Antibody variants against the ribonuclease P protein component

The starting design is an antibody Fv that sits on a strand of the ribonuclease P protein component from the Patescibacteria group, chiefly through CDR-H2. Every structure and binding verdict here comes from computation, not experiment.

Target sequence: MFAKSNRLKKTVDFRNVSRKGMSFSGEFVQIRFLPNDHDSCRFGFVAGLKVSKKAVVRNKIRRRLSETVKLLTPLINKNFDILIFAKTKIAGKNQKEIAKDVENIFKKAGIYNS

Starting design: VH: QVQLQESGPGLVKPSETLSLTCTVSGFSVSDSLWHWVRQAPGKGLEWLGVINGEGETYYNTPFTSRLTISVDTSKNQFSLKLSSVTAADTAVYYCARNDNNVLDHWGQGTLVTVSS VL: EIVLTQSPDFQSVTPKEKVTITCRASQSVSSYLHWYQQKPDQSPKLLIKHATTLESGIPSRFSGSGSGTDFTLTINSLEAEDAATYYCQQFVAFISTFGQGTKLEIK

Predicted complex (target, then binder):
Amino acid sequence: MFAKSNRLKKTVDFRNVSRKGMSFSGEFVQIRFLPNDHDSCRFGFVAGLKVSKKAVVRNKIRRRLSETVKLLTPLINKNFDILIFAKTKIAGKNQKEIAKDVENIFKKAGIYNS
Amino acid sequence: QVQLQESGPGLVKPSETLSLTCTVSGFSVSDSLWHWVRQAPGKGLEWLGVINGEGETYYNTPFTSRLTISVDTSKNQFSLKLSSVTAADTAVYYCARNDNNVLDHWGQGTLVTVSS
Amino acid sequence: EIVLTQSPDFQSVTPKEKVTITCRASQSVSSYLHWYQQKPDQSPKLLIKHATTLESGIPSRFSGSGSGTDFTLTINSLEAEDAATYYCQQFVAFISTFGQGTKLEIK
């Protein structure tokens, strides 16, 4: 699980990323980025009703995304607020498949230093 | 291999709009960030702005009121429009691909002259 | 706004000598500082990415060092073909900047 300093919690922060950020889409996720003036990256994970109508399934997907991104966090550019949206194609995908998609998006978006 | 080519009018009258297109081949414009950079004769490189495949942009601060960058995924192109030009906008204009925070591929550049 | 200041602006250099060009950022850019070479009437060419990583196809006499605010491009044993203008560039967030450039000429 992410440390509290790495979580997007406030409604205003979600709204700012949604309105002012920059998006990049992969096969299984869409990621939206906004520079912040904090000393760390902060993450929010979204799985909507289009992904599944079952709350237990949506929560499972959010947990898998969070665990996957935690493994990639040490390589992420500091000072971004980041929203990660599950796409419908994420159903049934394992952590390695999701991690590859997320990492490719981070590299293409220029927020990942490898 | 990825190739970028700038195209557009080489001469633009003062107060009019400068319009350029970058044609991308060998790579999808949807899968990266794309930049415009210019260089006035005898001067250094000046970053203008960046666009993603979704059409979202960031502009260099002096240009926010005059610059529009757009993307056409069906033609695999992205474009620049700079309104209300003056002689100070005379420059070679480059398009470039962003890969992992670097501009790894550049177009050949096209000279645009602003003159009466 | 992150300002990059290069030094020197211009240097006349002798072949086979070592050349050092510096780039100073007005605030930290971590390792997101890149170096480009531009020969007359040509597009810029990527030399060094992420402060220290040599781009494929670039001769090993080029190297980069630094992090944070102070960065250096080094040419060990300069060759005549290295006469060019060199630019540093940062792209930490979505707004990028270039240094003013350093022109190297061969004596």

Numbering is sequential along each chain. Heavy-chain Leu33, Asn52, Glu56 and Tyr58 surround target Met22, as does light-chain Phe94, which also covers target Phe33 and Pro35. Heavy-chain Glu54 hydrogen-bonds to target Ser25, while heavy-chain Asp31 and Glu56 form salt bridges with target Lys108 and Arg32, respectively. Each variant is compared with the baseline, the best design so far, and its mutations carry forward only if it becomes the new baseline.

1. Q: What do heavy-chain Asn52Val and Asn98Tyr do? A: They are predicted to impair binding severely. Asn52 hydrogen-bonds to the backbone of target Ser23, which a valine side chain cannot do, while Asn98 in CDR-H3 has no stable contact. The variant cannot be placed reliably on the target, so the cause remains uncertain.

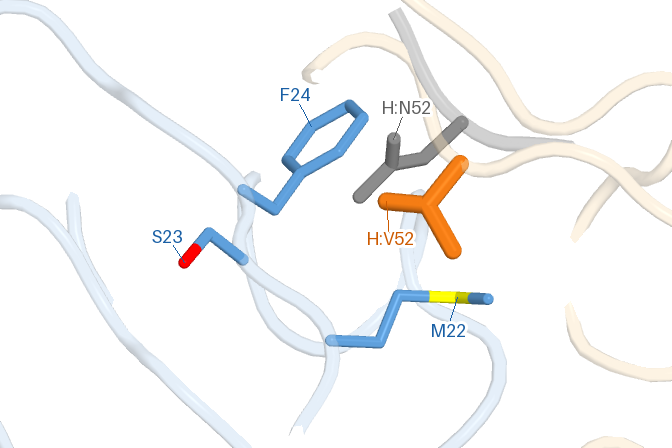
Heavy-chain Asn52Val is overlaid on the earlier pose, old side chain gray and new orange, with target Met22, Ser23 and Phe24 blue. In every panel, a dashed line is a polar contact in that particular model; the text goes by what most predictions agree on, which may be fewer bonds.

2. Q: How about heavy-chain Tyr58Lys in CDR-H2? A: It is predicted to improve binding greatly and becomes the baseline. Tyrosine hydrogen-bonds to the backbone of target Lys20; lysine instead reaches the backbones of target Arg19 and Gly21, still resting against Met22. Its flexible ammonium tip probably suits these carbonyls enough to offset the positive charge of nearby target Arg32. Light-chain Tyr32 also gains contacts with target Pro35, Asn36 and Asn79.

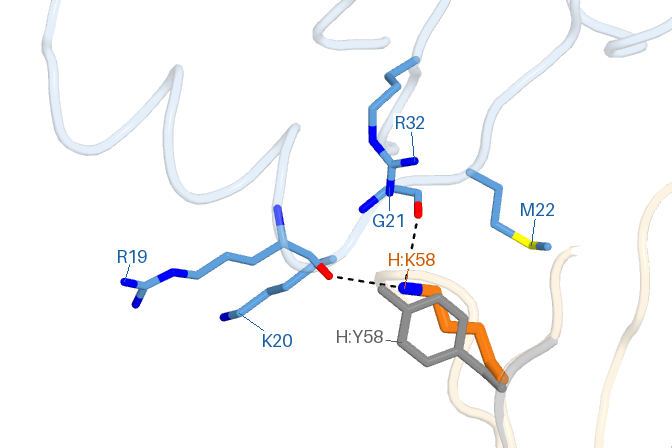
Heavy-chain Tyr58Lys is shown with target Arg19, Lys20, Gly21, Met22 and Arg32.

3. Q: What follows from heavy-chain Lys58Thr and Asn100Thr? A: The pair is predicted to impair binding sharply. Thr58 loses lysine's backbone bonds, presumably for lack of reach, and only grazes target Met22. In CDR-H3, position 100 trades target Lys78 for Asn77 and a backbone bond with Gly110. Other contacts with target Met22, Ser25 and Lys78 disappear, and neither mutation can be blamed alone.

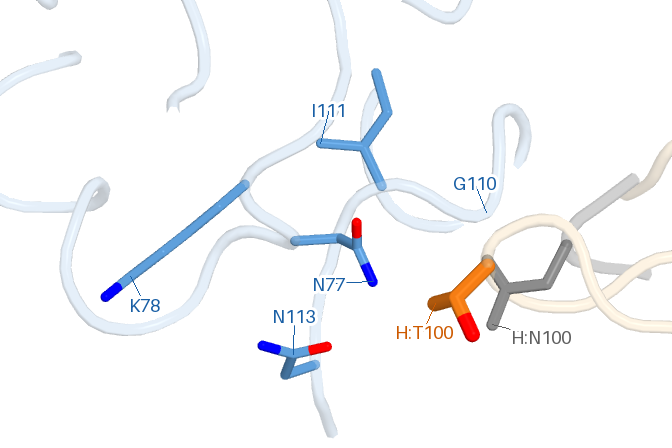
Heavy-chain Asn100Thr appears with target Asn77, Lys78 and Gly110.

4. Q: Does heavy-chain Asp31Asn in CDR-H1 matter? A: Predicted binding stays about the same. In this baseline, aspartate lies against target Lys108 without a salt bridge, and the similarly shaped asparagine keeps that contact. The charge seems dispensable.

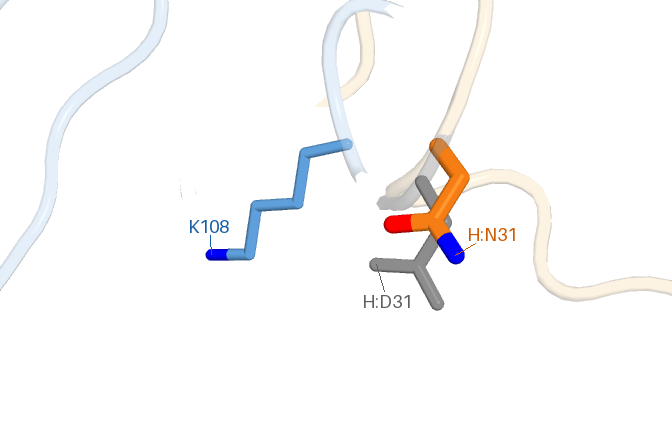
Heavy-chain Asp31Asn is shown beside target Lys108.

5. Q: What happens with heavy-chain Asn100Arg and light-chain Phe94Val? A: This variant is predicted to impair binding. Arg100 leaves target Lys78 and merely brushes Asn77 and Gly110. In CDR-L3, Phe94 spans target Gly21, Met22, Phe33, Leu34 and Pro35, whereas valine reaches only Gly21 and Met22. Reduced hydrophobic coverage is a plausible cost, though arginine may contribute.

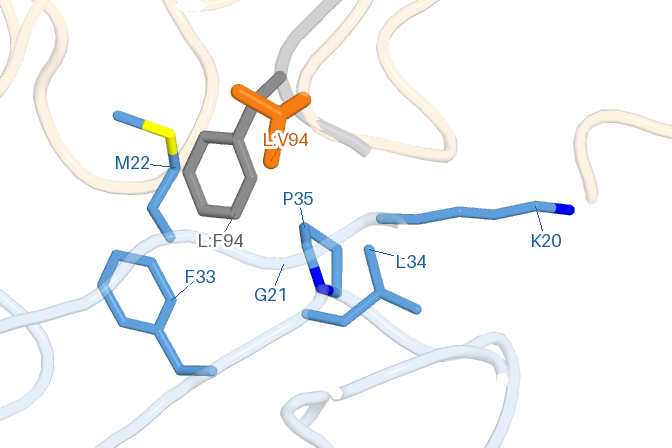
Light-chain Phe94Val appears with target Gly21, Met22, Phe33, Leu34 and Pro35.

6. Q: What if light-chain Phe94Val comes with light-chain Ala93Val? A: This too is predicted to impair binding. Ala93 skims target Lys20 and Leu34, and its replacement meets target Phe80, but Val94 holds only target Gly21 and Pro35. The mutation shared with the previous variant points to the missing ring, without isolating it.

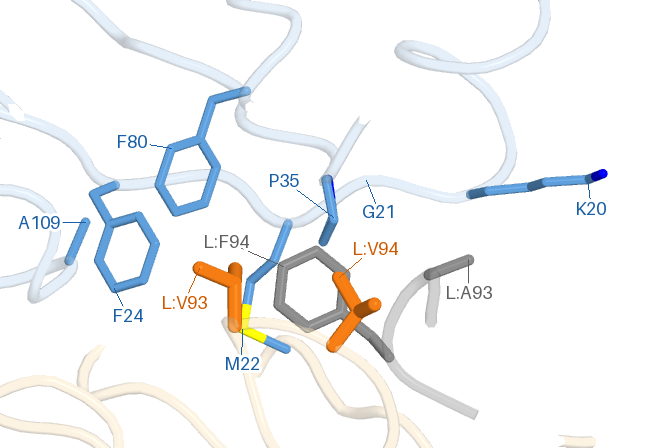
Light-chain Phe94Val and Ala93Val are shown with target Gly21, Met22, Pro35 and Phe80.

7. Q: How do heavy-chain Lys58Leu and light-chain Ala93Leu fare? A: Together they are predicted to impair binding severely, and no dependable pose emerges. Leucine cannot supply the side-chain hydrogen bonds of Lys58, and extra bulk at the lightly engaged position 93 might crowd the loop. Both explanations are conjecture.

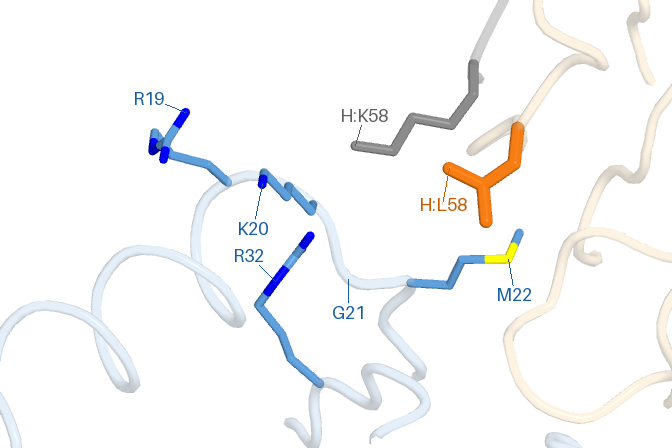
Heavy-chain Lys58Leu appears with target Arg19, Gly21, Met22 and Arg32.

8. Q: What about heavy-chain Asn101Met with light-chain Ala93Gly? A: The combination is predicted to improve binding, and both mutations join the baseline. Asn101 in CDR-H3 hardly reaches target Pro35, Lys78 and Phe80, while methionine settles against Pro35 and Phe80. Gly93 has no lasting contact. Heavy-chain Val50 and Asn100 also gain contacts with target Met22 and Gly110, respectively, although light-chain bonds to target Asn36 and Lys78 go. Matching a nonpolar side chain to a nonpolar patch probably helps, but glycine may share the credit.

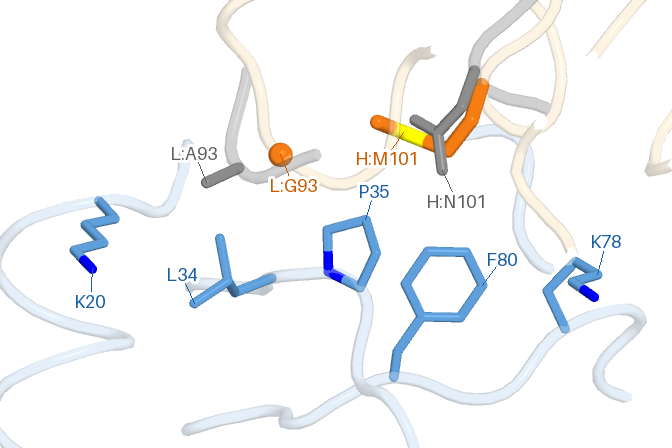
Heavy-chain Asn101Met and light-chain Ala93Gly are shown with target Leu34, Pro35, Lys78 and Phe80.

9. Q: What does heavy-chain Ser32Tyr do in CDR-H1? A: It leaves predicted binding essentially unchanged. Serine grazes target Phe24 and Lys108; tyrosine lies against target Gly110 and bonds backbone to backbone with Lys108. The added contacts bring no clear benefit.

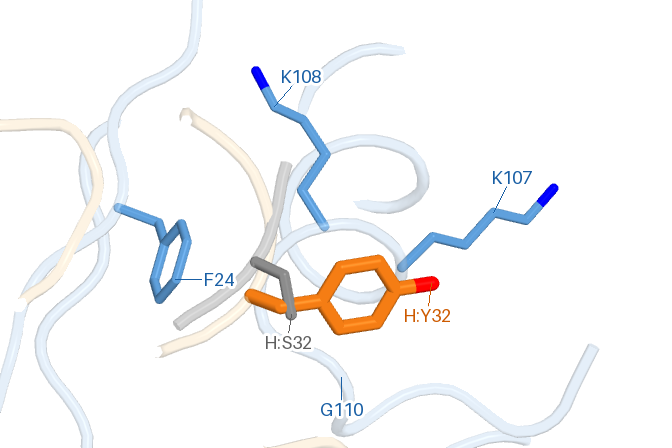
Heavy-chain Ser32Tyr appears with target Phe24, Lys108 and Gly110.

10. Q: And light-chain Tyr32Asp with Phe94Ala? A: These mutations are predicted to impair binding greatly, leaving no trustworthy pose. In the baseline, Tyr32 in CDR-L1 bonds to the backbone of target Asn79, and both rings lean on target Pro35. Removing them together probably strips away much of the light chain's support.

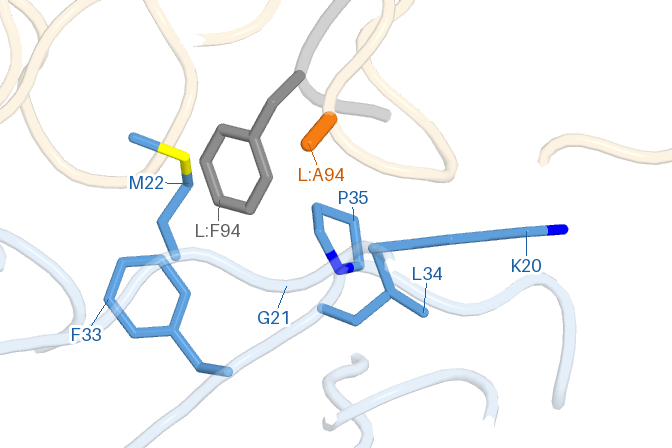
Light-chain Phe94Ala is shown with target Met22, Phe33, Leu34 and Pro35.

11. Q: Does light-chain Phe91Leu in CDR-L3 make a difference? A: Binding is predicted to remain much the same. Phenylalanine only brushes target Pro35 and leucine makes no consistent contact, so there seems little to lose.

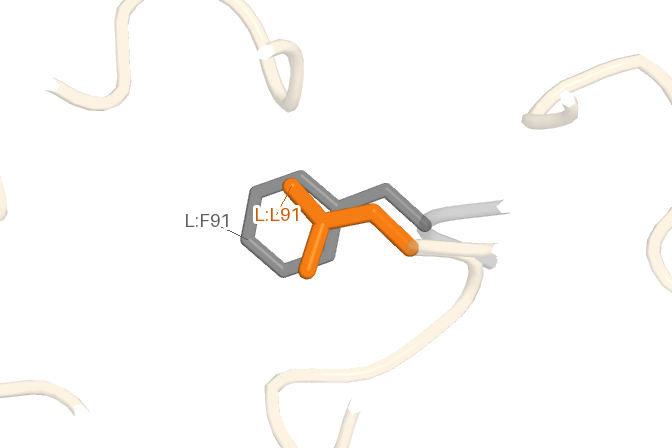
Light-chain Phe91Leu is shown with no target residue close enough to draw.

12. Q: What comes of heavy-chain Ser30Ala and Ser32Phe? A: Predicted binding holds about level. Both serines skim target Phe24 and Lys108. Ala30 still grazes Phe24, and Phe32 makes the contacts that tyrosine does. A salt bridge from heavy-chain Asp31 to target Lys108, present in this baseline, is lost without evident net cost.

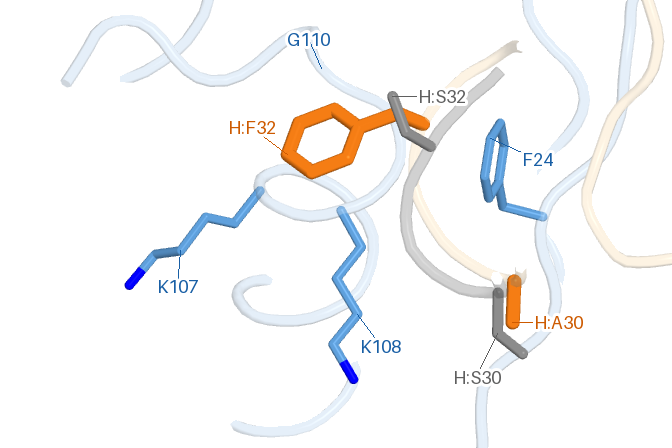
Heavy-chain Ser32Phe and Ser30Ala appear with target Phe24, Lys108 and Gly110.

13. Q: How do heavy-chain Asn100Tyr and light-chain Phe94Leu compare with the baseline? A: They are predicted to impair binding. Tyr100 exchanges the backbone bond with target Gly110 for bonds to Asn77 and spreads from Gly110 to Asn113. Leu94 loses target Leu34, and heavy-chain Val50 loses target Met22. Broader contact at the edge may not repay losses at the centre, though the mutations are not separated.

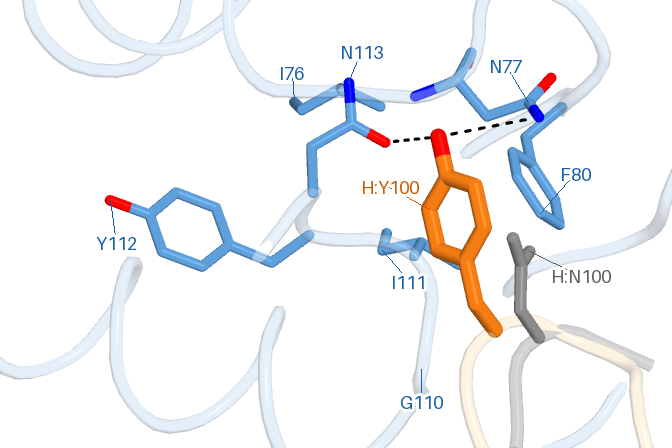
Heavy-chain Asn100Tyr is shown with target Asn77, Gly110, Ile111, Tyr112 and Asn113.

14. Q: What if heavy-chain Ser32Tyr accompanies heavy-chain Asp99Tyr? A: The pair is predicted to improve binding and enters the baseline. Tyr32 repeats its earlier contacts. In CDR-H3, Asp99 scarcely meets target Gly110, whereas tyrosine rests on it and hydrogen-bonds to the backbone of target Tyr112. Since Ser32Tyr alone is neutral, Asp99Tyr probably drives the gain, perhaps in concert with it. Glycine leaves its backbone exposed, which may suit a flat ring.

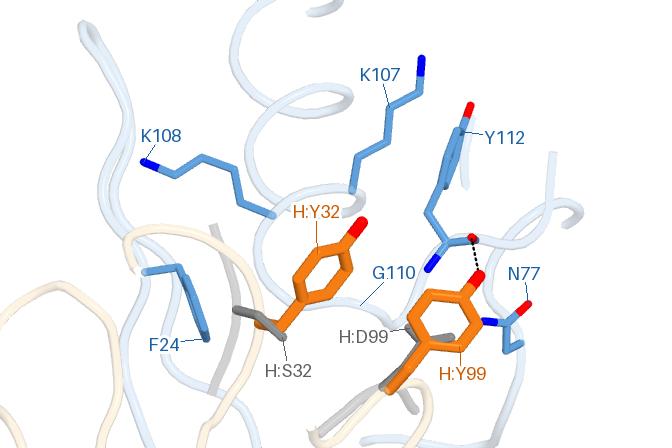
Heavy-chain Ser32Tyr and Asp99Tyr appear with target Lys108, Gly110 and Tyr112.

15. Q: What is the effect of heavy-chain Glu56Asp and Tyr99Arg? A: The variant is predicted to impair binding. Asp56 preserves glutamate's contacts with target Met22, Ser23 and Arg32. Arg99 gives up tyrosine's packing and hydrogen bond, just brushing target Gly110 and Ser114. That makes it the likelier cause, and new contacts from heavy-chain Glu54 and Asn100 do not compensate.

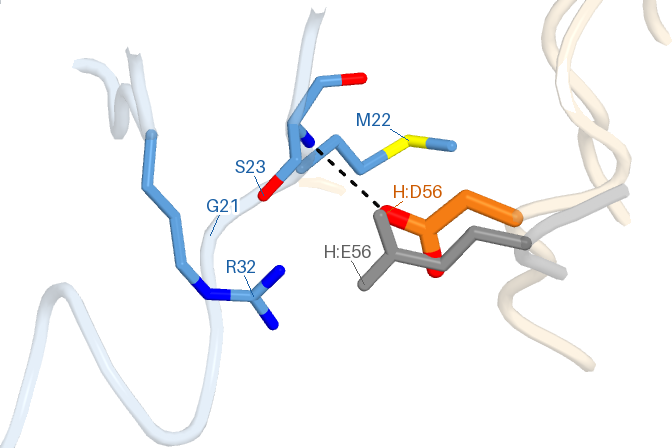
Heavy-chain Glu56Asp is shown with target Met22, Ser23 and Arg32.

16. Q: What do light-chain Phe91Leu and Val92Ala do together? A: They are predicted to improve binding and are carried forward. Both CDR-L3 positions only graze target Pro35 before and after, so the contacts do not explain the gain. Phe91Leu alone is neutral on an earlier baseline, which hints at Val92Ala or the combination.

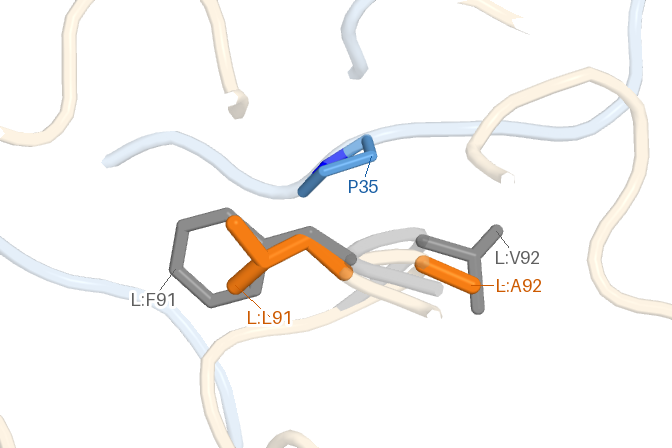
Light-chain Val92Ala and Phe91Leu appear with target Pro35.

The best design overall carries heavy-chain Ser32Tyr, Tyr58Lys, Asp99Tyr and Asn101Met with light-chain Phe91Leu, Val92Ala and Ala93Gly. Its interface is modelled with confidence, and it is predicted to bind far better than the start.

Final design: VH: QVQLQESGPGLVKPSETLSLTCTVSGFSVSDYLWHWVRQAPGKGLEWLGVINGEGETKYNTPFTSRLTISVDTSKNQFSLKLSSVTAADTAVYYCARNYNMVLDHWGQGTLVTVSS VL: EIVLTQSPDFQSVTPKEKVTITCRASQSVSSYLHWYQQKPDQSPKLLIKHATTLESGIPSRFSGSGSGTDFTLTINSLEAEDAATYYCQQLAGFISTFGQGTKLEIK

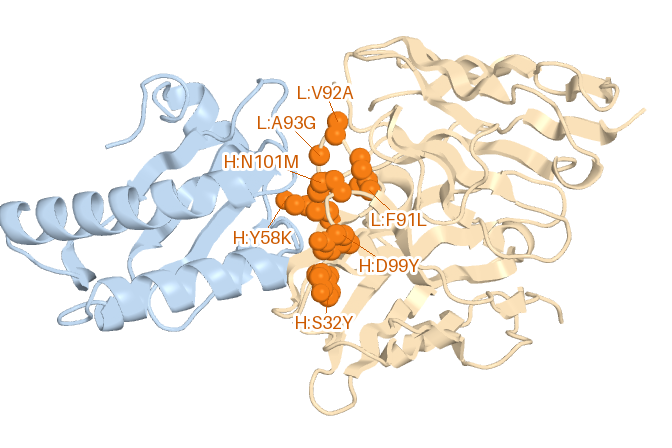
The final complex shows the target pale blue, the binder pale orange and side chains that differ from the start as orange spheres.

What does this target want from a binder? The predictions favor enclosing target Met22 with heavy-chain Leu33 and Val50 and light-chain Phe94, while polar heavy-chain Asn52, Glu54 and Glu56 bond along the same strand. Heavy-chain position 58 does best with lysine, a long donor that reaches the target backbone. Around target Pro35 and Phe80, the favored arrangement is nonpolar heavy-chain Met101 beside the rings of light-chain Tyr32 and Phe94, with smaller residues at light-chain 91 to 93. Over target Gly110, it is heavy-chain Tyr99 accompanied by Tyr32.

The predictions argue against shrinking light-chain Phe94, putting threonine or leucine at heavy-chain 58, or putting arginine at heavy-chain 99. Replacing heavy-chain Asn52 or Asn100, or light-chain Tyr32, also warrants caution. All these warnings rest on paired mutations, and the one for Phe94 recurs most often.